The starting design is a 74-residue minibinder that lays a sheet of β-strands across helices and loops of its target, the UPF0340 protein SAMN05421791_1048 from Bacillota. All structures and binding outcomes described here are computed, and none comes from an experiment.

The target sequence is: MDIEFEIDALMEEVEDLFHDKVTQDDIFVLGCSTSEIAGGRIGKASRPEFGMLLVKALVEKTKKLNLFLAVQGCEHINRSLVIERKAAIKYDLEIVSVIPALHAGGGAAVAAYQLFEDPVMVEFVSASAGIDIGETHIGMHIKHVQIPVRFEKNQLGFARVNGLSSRPKLIGGERAQYSH

The starting binder sequence is: QEIELKDGIYEDDDGNEVKLFNGFAIFKDDDGNEQMVKIDPDKVKKGEKVSIELEILYPDGEIKIKTFNIDLPV

Computed backbone of the complex, before any changes:
Amino acid sequence: MDIEFEIDALMEEVEDLFHDKVTQDDIFVLGCSTSEIAGGRIGKASRPEFGMLLVKALVEKTKKLNLFLAVQGCEHINRSLVIERKAAIKYDLEIVSVIPALHAGGGAAVAAYQLFEDPVMVEFVSASAGIDIGETHIGMHIKHVQIPVRFEKNQLGFARVNGLSSRPKLIGGERAQYSH
Amino acid sequence: QEIELKDGIYEDDDGNEVKLFNGFAIFKDDDGNEQMVKIDPDKVKKGEKVSIELEILYPDGEIKIKTFNIDLPV
Repeated sequence: MDIEFEIDALMEEVEDLFHDKVTQDDIFVLGCSTSEIAGGRIGKASRPEFGMLLVKALVEKTKKLNLFLAVQGCEHINRSLVIERKAAIKYDLEIVSVIPALHAGGGAAVAAYQLFEDPVMVEFVSASAGIDIGETHIGMHIKHVQIPVRFEKNQLGFARVNGLSSRPKLIGGERAQYSH
Repeated sequence: QEIELKDGIYEDDDGNEVKLFNGFAIFKDDDGNEQMVKIDPDKVKKGEKVSIELEILYPDGEIKIKTFNIDLPV
């Protein structure tokens, strides 16, 4: 298993699947369990290198797609997210004081906090799209109405890869009547 | 002058281990907790050994400095 090759393939698929589902300055969420990538239980066998490699790749891909990357921390910090301060300001998000650590945040969140230009933590976002690696449950951060995005390459290491996008809510739905 | 940091596992004269990988340093801090810190090139100095100064930011906002003096392959 060559994790760097798998990450490269995943990044190509992220672009292919999401380029027409997002617009400029949308938020893209990453949820990532490095222990699930390694084949262990969440919190028992952390491999921070996997998180660092993945976040590096997503920073470059989300820049190409003109998106803000938000990286979800583990439940030990209430699944708060690392995001650039300018995105937090643009979307009027409350900045919180927690700082991710490998034992309380996870490898991806720690890597994002080191790699972002002006990182902050926010409690929650309302994002247009995201990718969940290791069943970390990013759905709480994705706008209603959530639409599954299926990957052909649906695994990274031993972790399942799931995607989400969103569509605007329908006013009244297809069968709604507005007169008579 | 730019100093190239080759990936690998290194040990200082005190037996402290640091892994260099893809621009990050991975090591145990003085409390035995694993840390992963991005290497700042401006904090890498070459002498008889290579000095790597790392800033550790703790969850409570405390900052500690850890320095490794290691031999790098030429």

The binder's Phe21, Asn22, Phe24 and Met36 gather around Met52 on a target helix. Nearby, binder Lys19 and Ile26 meet target Glu49, while binder Lys38 lies against target Gln114 and Leu115. The binder's Glu34, Leu57 and Pro59 reach a target loop carrying Ile99, Ala101 and Leu102. Each round mutates the working design, the best so far, and is judged against it.

The first round combines isoleucine 26 to histidine, methionine 36 to isoleucine and lysine 38 to tryptophan, and is predicted to underperform the working design by far. Met36 had reached among target Pro48, Met52, Leu102, Val110 and Ala111, a nonpolar patch that a shorter, branched residue may fill poorly. The variant has no reliable bound model, however, and no single mutation can be blamed.

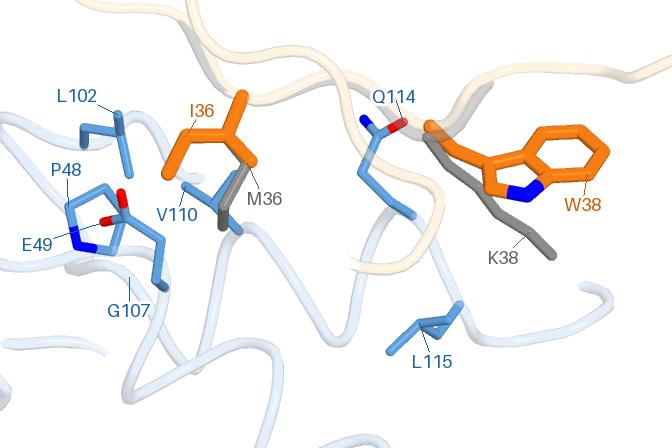
Methionine 36 to isoleucine and lysine 38 to tryptophan are overlaid on the earlier pose, with old side chains gray, new ones orange, and target residues, including Leu102 and Gln114, blue. Dashes in these pictures mark polar contacts in a single prediction; only those that persist from model to model count as bonds in the text.

Introducing phenylalanine 24 to tyrosine, isoleucine 26 to phenylalanine and leucine 57 to valine sharply lowers predicted affinity. Phe24 had rested against target Met52, Lys56, Gln114 and Leu115. A hydroxyl there, extra bulk beside target Glu49 or a shorter reach toward target Ile99 could each be costly, but the variant cannot be placed well enough to tell.

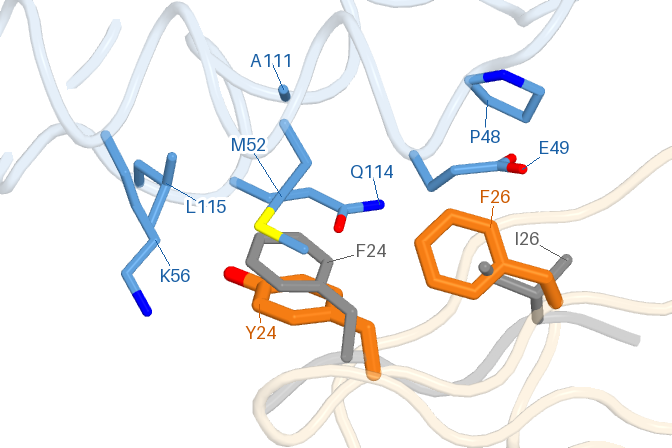
Phenylalanine 24 to tyrosine and isoleucine 26 to phenylalanine appear with target Glu49, Met52 and Leu115.

For glycine 23 to tyrosine, phenylalanine 24 to valine and methionine 36 to valine, the computed result is a large loss. Gly23 had only grazed target Lys56, whereas the other two residues covered target Met52. Shrinking both plausibly hollows out the interface, although no dependable structure emerges to confirm this.

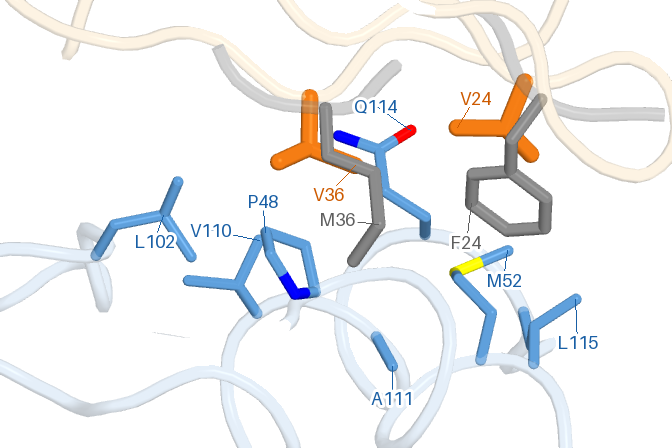
Methionine 36 to valine and phenylalanine 24 to valine appear with target Met52, Leu102 and Ala111.

Isoleucine 26 to serine, on its own, is a severe predicted impairment. Ile26 had leaned on target Glu49, and without it the binder finds no convincing placement. A small polar residue probably cannot replace its nonpolar cover of the glutamate's carbon chain, or its support of neighbouring binder side chains.

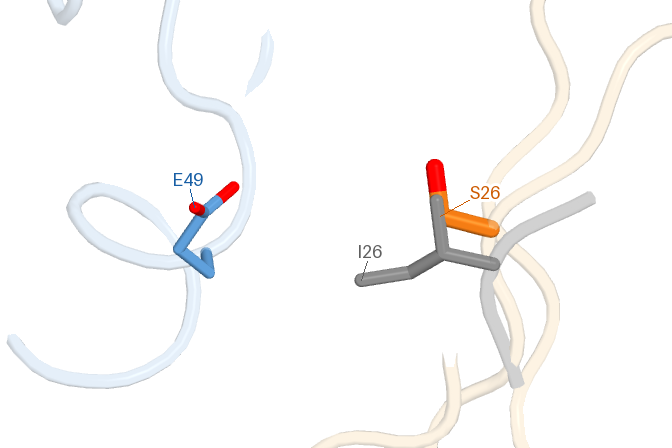
Isoleucine 26 to serine is shown beside target Glu49.

Together, phenylalanine 24 to valine, glutamate 34 to tyrosine and proline 59 to valine produce much weaker modelled binding. Glu34 and Pro59 had touched target Leu102 and Ala101 respectively, and the new contacts are uncertain. Removal of the ring at position 24 is again a suspect, though it is not isolated here.

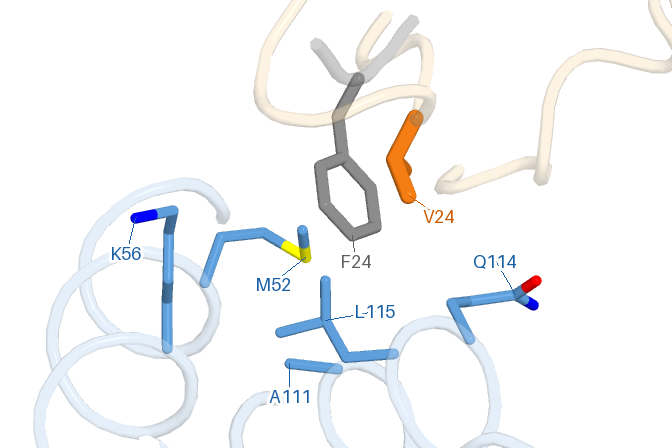
Phenylalanine 24 to valine is shown with target Met52, Gln114 and Leu115.

Bearing lysine 38 to arginine, leucine 57 to glutamate and isoleucine 65 to glutamate, the binder is expected to bind less strongly. Arg38 preserves the lysine's contacts, including a hydrogen bond from its backbone to target Gln114. Glu57 retains target Ile99 but loses target Tyr113, suggesting that a charged residue suits this patch less well than leucine. Position 65 makes no lasting contact in either form, though it could affect the fold.

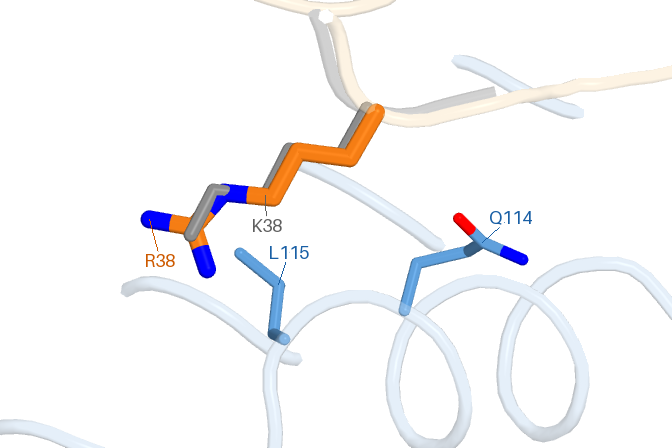
Lysine 38 to arginine is shown with target Gln114 and Leu115.

Lysine 19 to glutamate underperforms the working design in the prediction. A salt bridge with target Glu49 gives way to two neighbouring negative charges. Their repulsion is the likely cost, and a new hydrogen bond from the backbone of binder Met36 to target Gln114 does not make up for it.

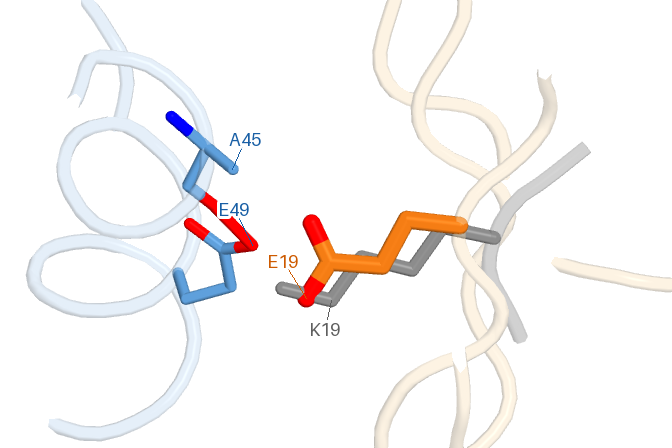
Lysine 19 to glutamate appears near target Ala45 and Glu49.

Introducing phenylalanine 21 to glutamate greatly lowers computed affinity. The ring had spanned target Glu49, Met52 and Leu53, and the variant has no trustworthy pose. A carboxylate presumably both forfeits the hydrophobic packing and repels the target's glutamate.

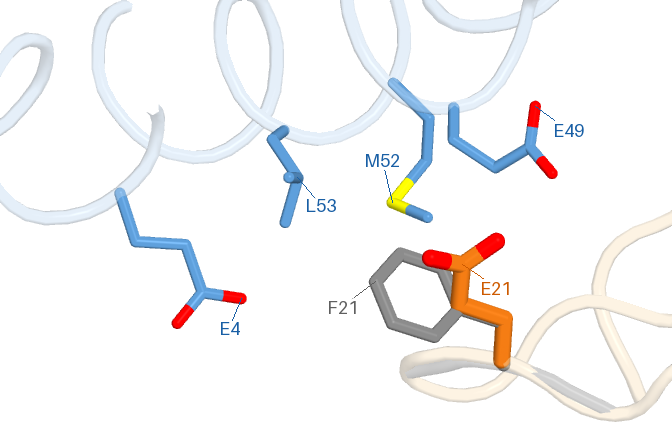
Phenylalanine 21 to glutamate is overlaid on the earlier pose near target Glu49, Met52 and Leu53.

For phenylalanine 24 to tryptophan, the predicted result is a gain, and the variant becomes the working design. Trp24 keeps target Met52, Gln114 and Leu115 and exchanges target Lys56 for Ala111, so the larger ring seems to fill the space between the helices better. The backbone of binder Met36 also bonds to target Gln114. The gain comes even though binder Asn22 loses its packing against target Met52 and its hydrogen bonds to target Lys56, and binder Lys19 approaches the like-charged target Arg47.

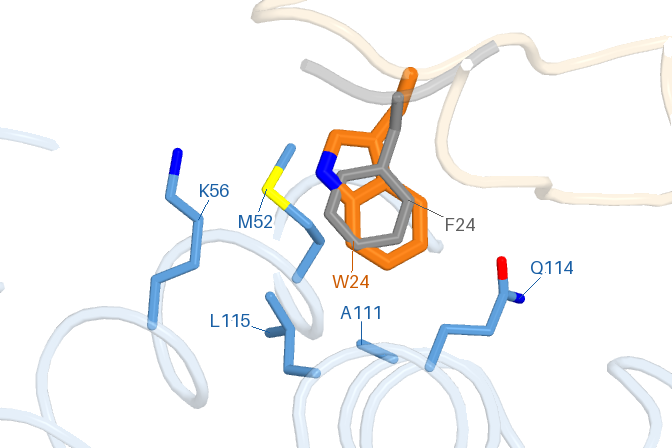
Phenylalanine 24 to tryptophan is shown among target Met52, Lys56, Ala111, Gln114 and Leu115.

Lysine 38 to phenylalanine is a large predicted impairment, leaving no credible bound arrangement. Lys38 had bonded to target Gln114 through its backbone, which phenylalanine could in principle also do, so the contacts do not explain the loss. A rigid ring may simply fit badly here.

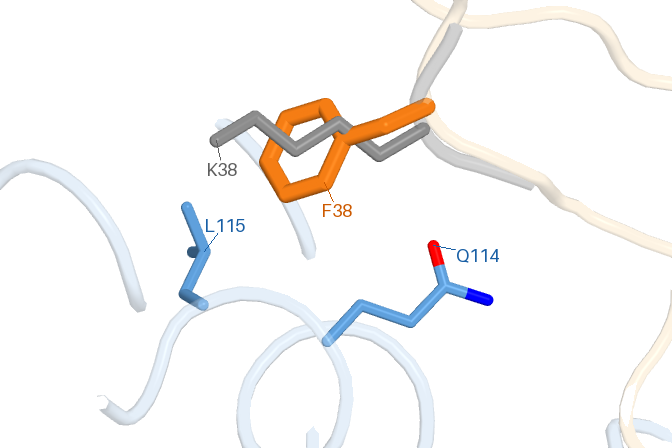
Lysine 38 to phenylalanine appears beside target Gln114 and Leu115.

Asparagine 22 to isoleucine, glutamine 35 to methionine and valine 37 to asparagine produce far weaker predicted binding. All three original residues only brushed the target, and the variant cannot be positioned reliably, so contacts offer little explanation. The binder's own shape may suffer, since asparagine generally suits turns and valine suits strands.

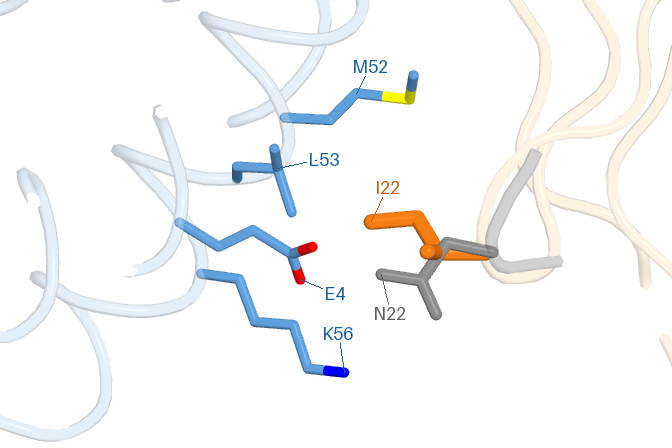
Asparagine 22 to isoleucine appears with target Glu4, Met52, Leu53 and Lys56.

Bearing asparagine 22 to histidine, asparagine 33 to tyrosine and valine 74 to glutamine, the binder is predicted to bind more strongly, and all three join Trp24 in the working design. His22 forms a hydrogen bond with target Glu4, which the asparagine had scarcely reached. Tyr33 adds a contact with target His103, while position 74 has no stable contact before or after. Either new interaction could contribute, and this round cannot separate them.

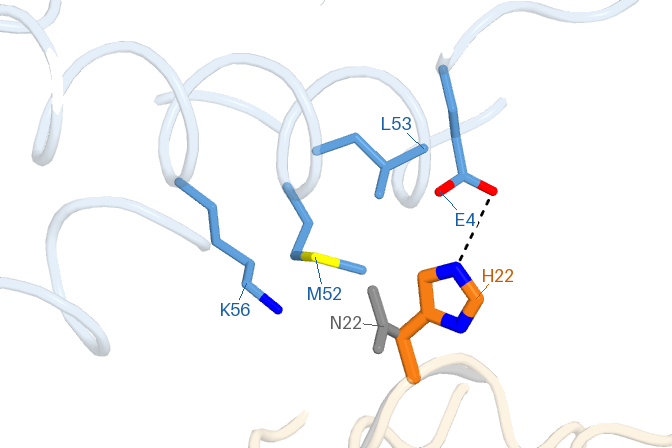
Asparagine 22 to histidine appears with target Glu4, Met52, Leu53 and Lys56.

Tyrosine 33 to serine roughly matches the working design in predicted binding, and Tyr33 stays. The contact with target His103 disappears at little cost. This points toward His22 as the source of the preceding gain, although Gln74 has not been tested separately.

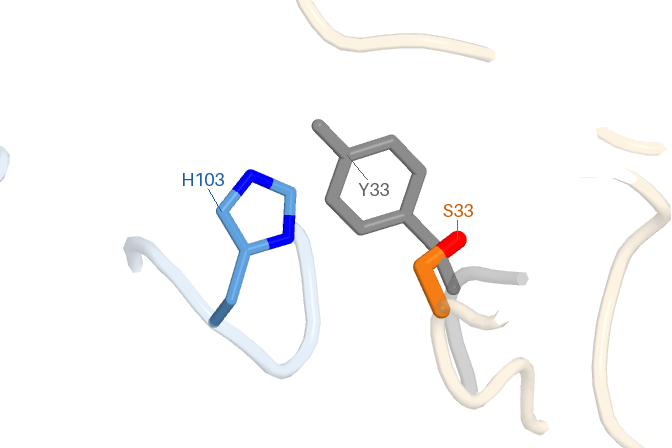
Tyrosine 33 to serine is shown beside target His103.

Introducing lysine 19 to aspartate, glutamine 35 to leucine and methionine 36 to arginine steeply lowers expected affinity. No clear pose results, but the earlier contacts suggest two problems: aspartate would face the like charge of target Glu49, and arginine would carry a charge into the nonpolar site around target Met52 and Leu102. Gln35 had made only glancing contact.

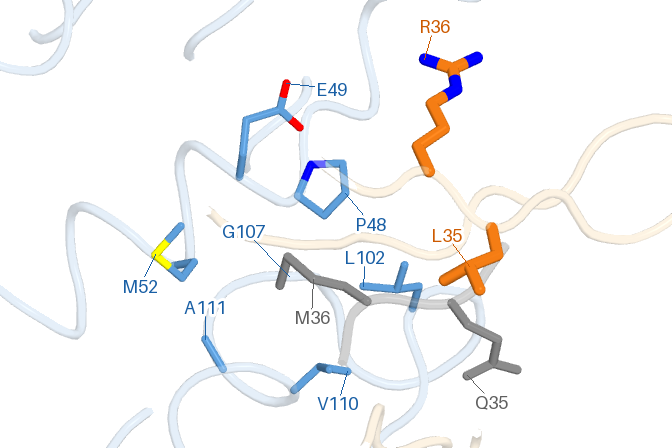
Methionine 36 to arginine and glutamine 35 to leucine are overlaid on the earlier pose near target Pro48, Met52 and Leu102.

For lysine 19 to threonine, the computed result is near parity, and the working design keeps its lysine. Thr19 gives up the salt bridge with target Glu49 and forms nothing lasting in its place. The bridge thus appears dispensable, which supports repulsion as the reason glutamate fared worse here.

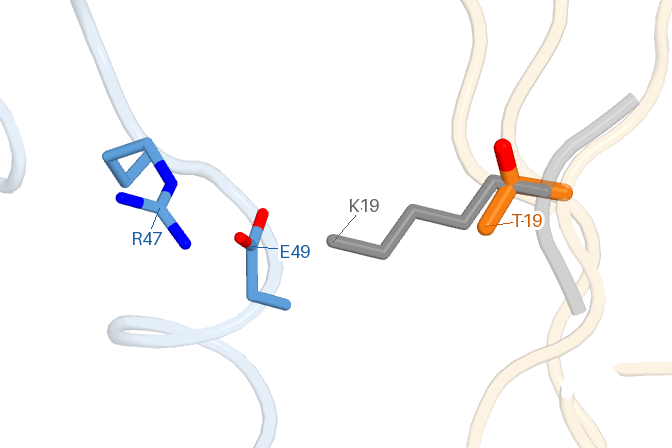
Lysine 19 to threonine is shown near target Arg47 and Glu49.

Tryptophan 24 to phenylalanine, a reversion, is a predicted impairment. The smaller ring holds target Met52, Gln114 and Leu115 but loses Ala111. Binder His22 gains packing against target Met52 and Leu53 and a backbone hydrogen bond to target Lys56, yet these apparently do not replace the reach of the indole.

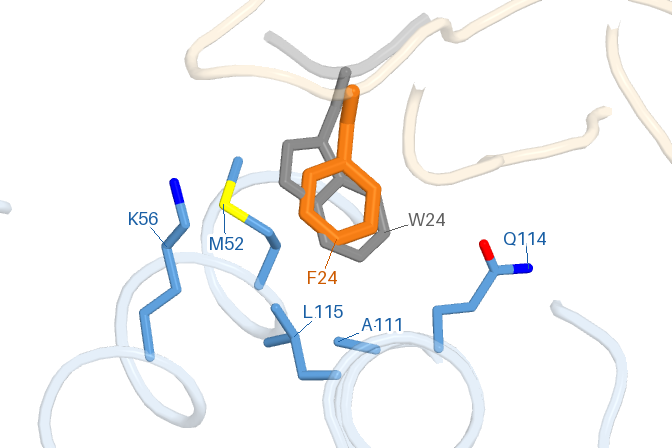
Tryptophan 24 to phenylalanine appears among target Met52, Ala111, Gln114 and Leu115.

Tryptophan 24 to leucine produces much weaker modelled binding. Leu24 touches only target Met52, and the hydrogen bonds from binder His22 to target Glu4 and from binder Met36 to target Gln114 vanish. Met36 also trades target Met52 for Val110. Despite some new packing nearby, the pattern suggests that a large ring at position 24 helps seat its neighbours.

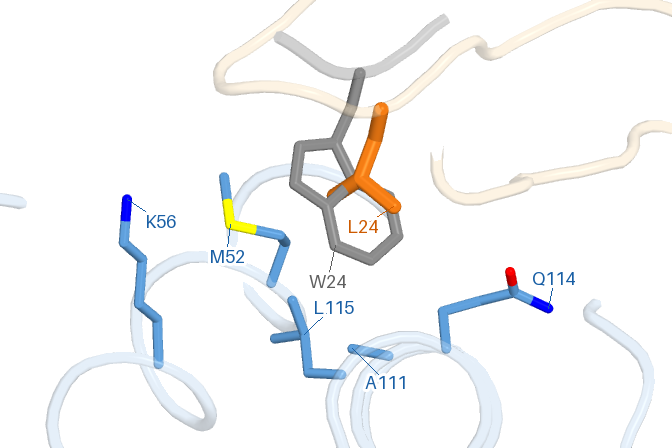
Tryptophan 24 to leucine appears among target Met52, Ala111, Gln114 and Leu115.

Bearing histidine 22 to asparagine, valine 37 to serine and lysine 38 to arginine, the binder is expected to bind far less strongly. Asn22 loses the hydrogen bond to target Glu4, and Ser37, like the valine, only skims target Gln114. Arg38 gives up target Leu115 but adds a bond to the backbone of target Gln114, and binder Pro59 gains a main-chain hydrogen bond with target Ile99. These mixed changes hardly explain so large a loss, and serine may additionally weaken the strand.

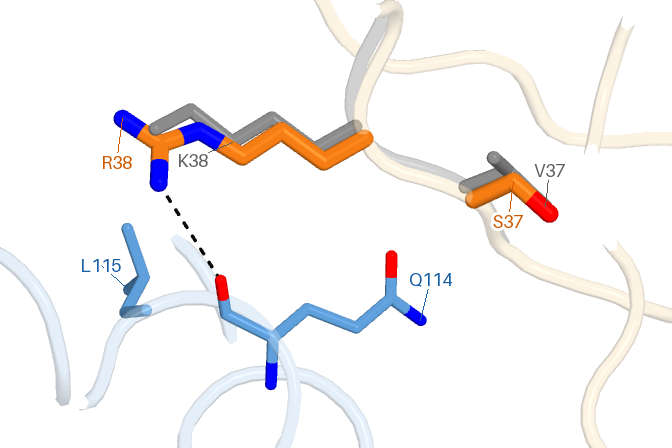
Lysine 38 to arginine and valine 37 to serine appear with target Gln114 and Leu115.

The best design overall therefore carries asparagine 22 to histidine, phenylalanine 24 to tryptophan, asparagine 33 to tyrosine and valine 74 to glutamine. It is predicted to bind far better than the starting design, with a confidently modelled interface.

Its sequence is: QEIELKDGIYEDDDGNEVKLFHGWAIFKDDDGYEQMVKIDPDKVKKGEKVSIELEILYPDGEIKIKTFNIDLPQ

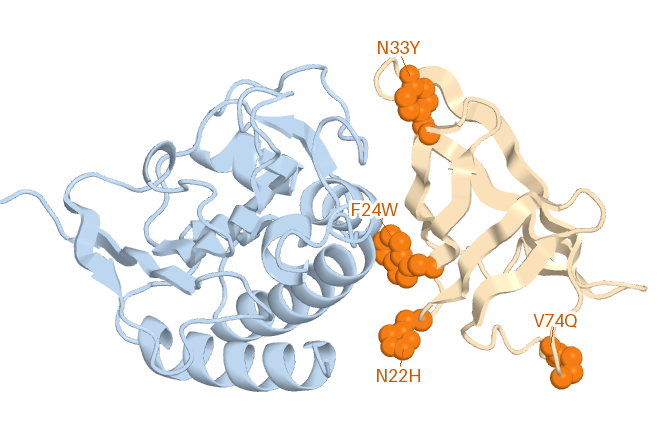
The whole final complex shows the target in pale blue, the binder in pale orange, and side chains that differ from the start as orange spheres.

The predictions favor a binder that covers the nonpolar surface around target Met52 and Ala111 with large hydrophobic side chains. Binder position 24 is the clearest case, with tryptophan ahead of phenylalanine and leucine far behind. Phe21 and Ile26 are worth keeping, since a single charged or polar replacement is very costly. A long, flexible, nonpolar residue also seems preferred at position 36, although Met36 was only ever replaced alongside other mutations.

At the rim, the predictions favor His22 within hydrogen-bonding reach of target Glu4, and Lys38 with its backbone bonded to target Gln114. Leu57 and Val37 are best retained, on less direct evidence, while binder position 33 tolerates serine and position 19 tolerates threonine. The choices to avoid are negative charge facing target Glu49, phenylalanine at binder position 38, and small or charged side chains in the hydrophobic centre.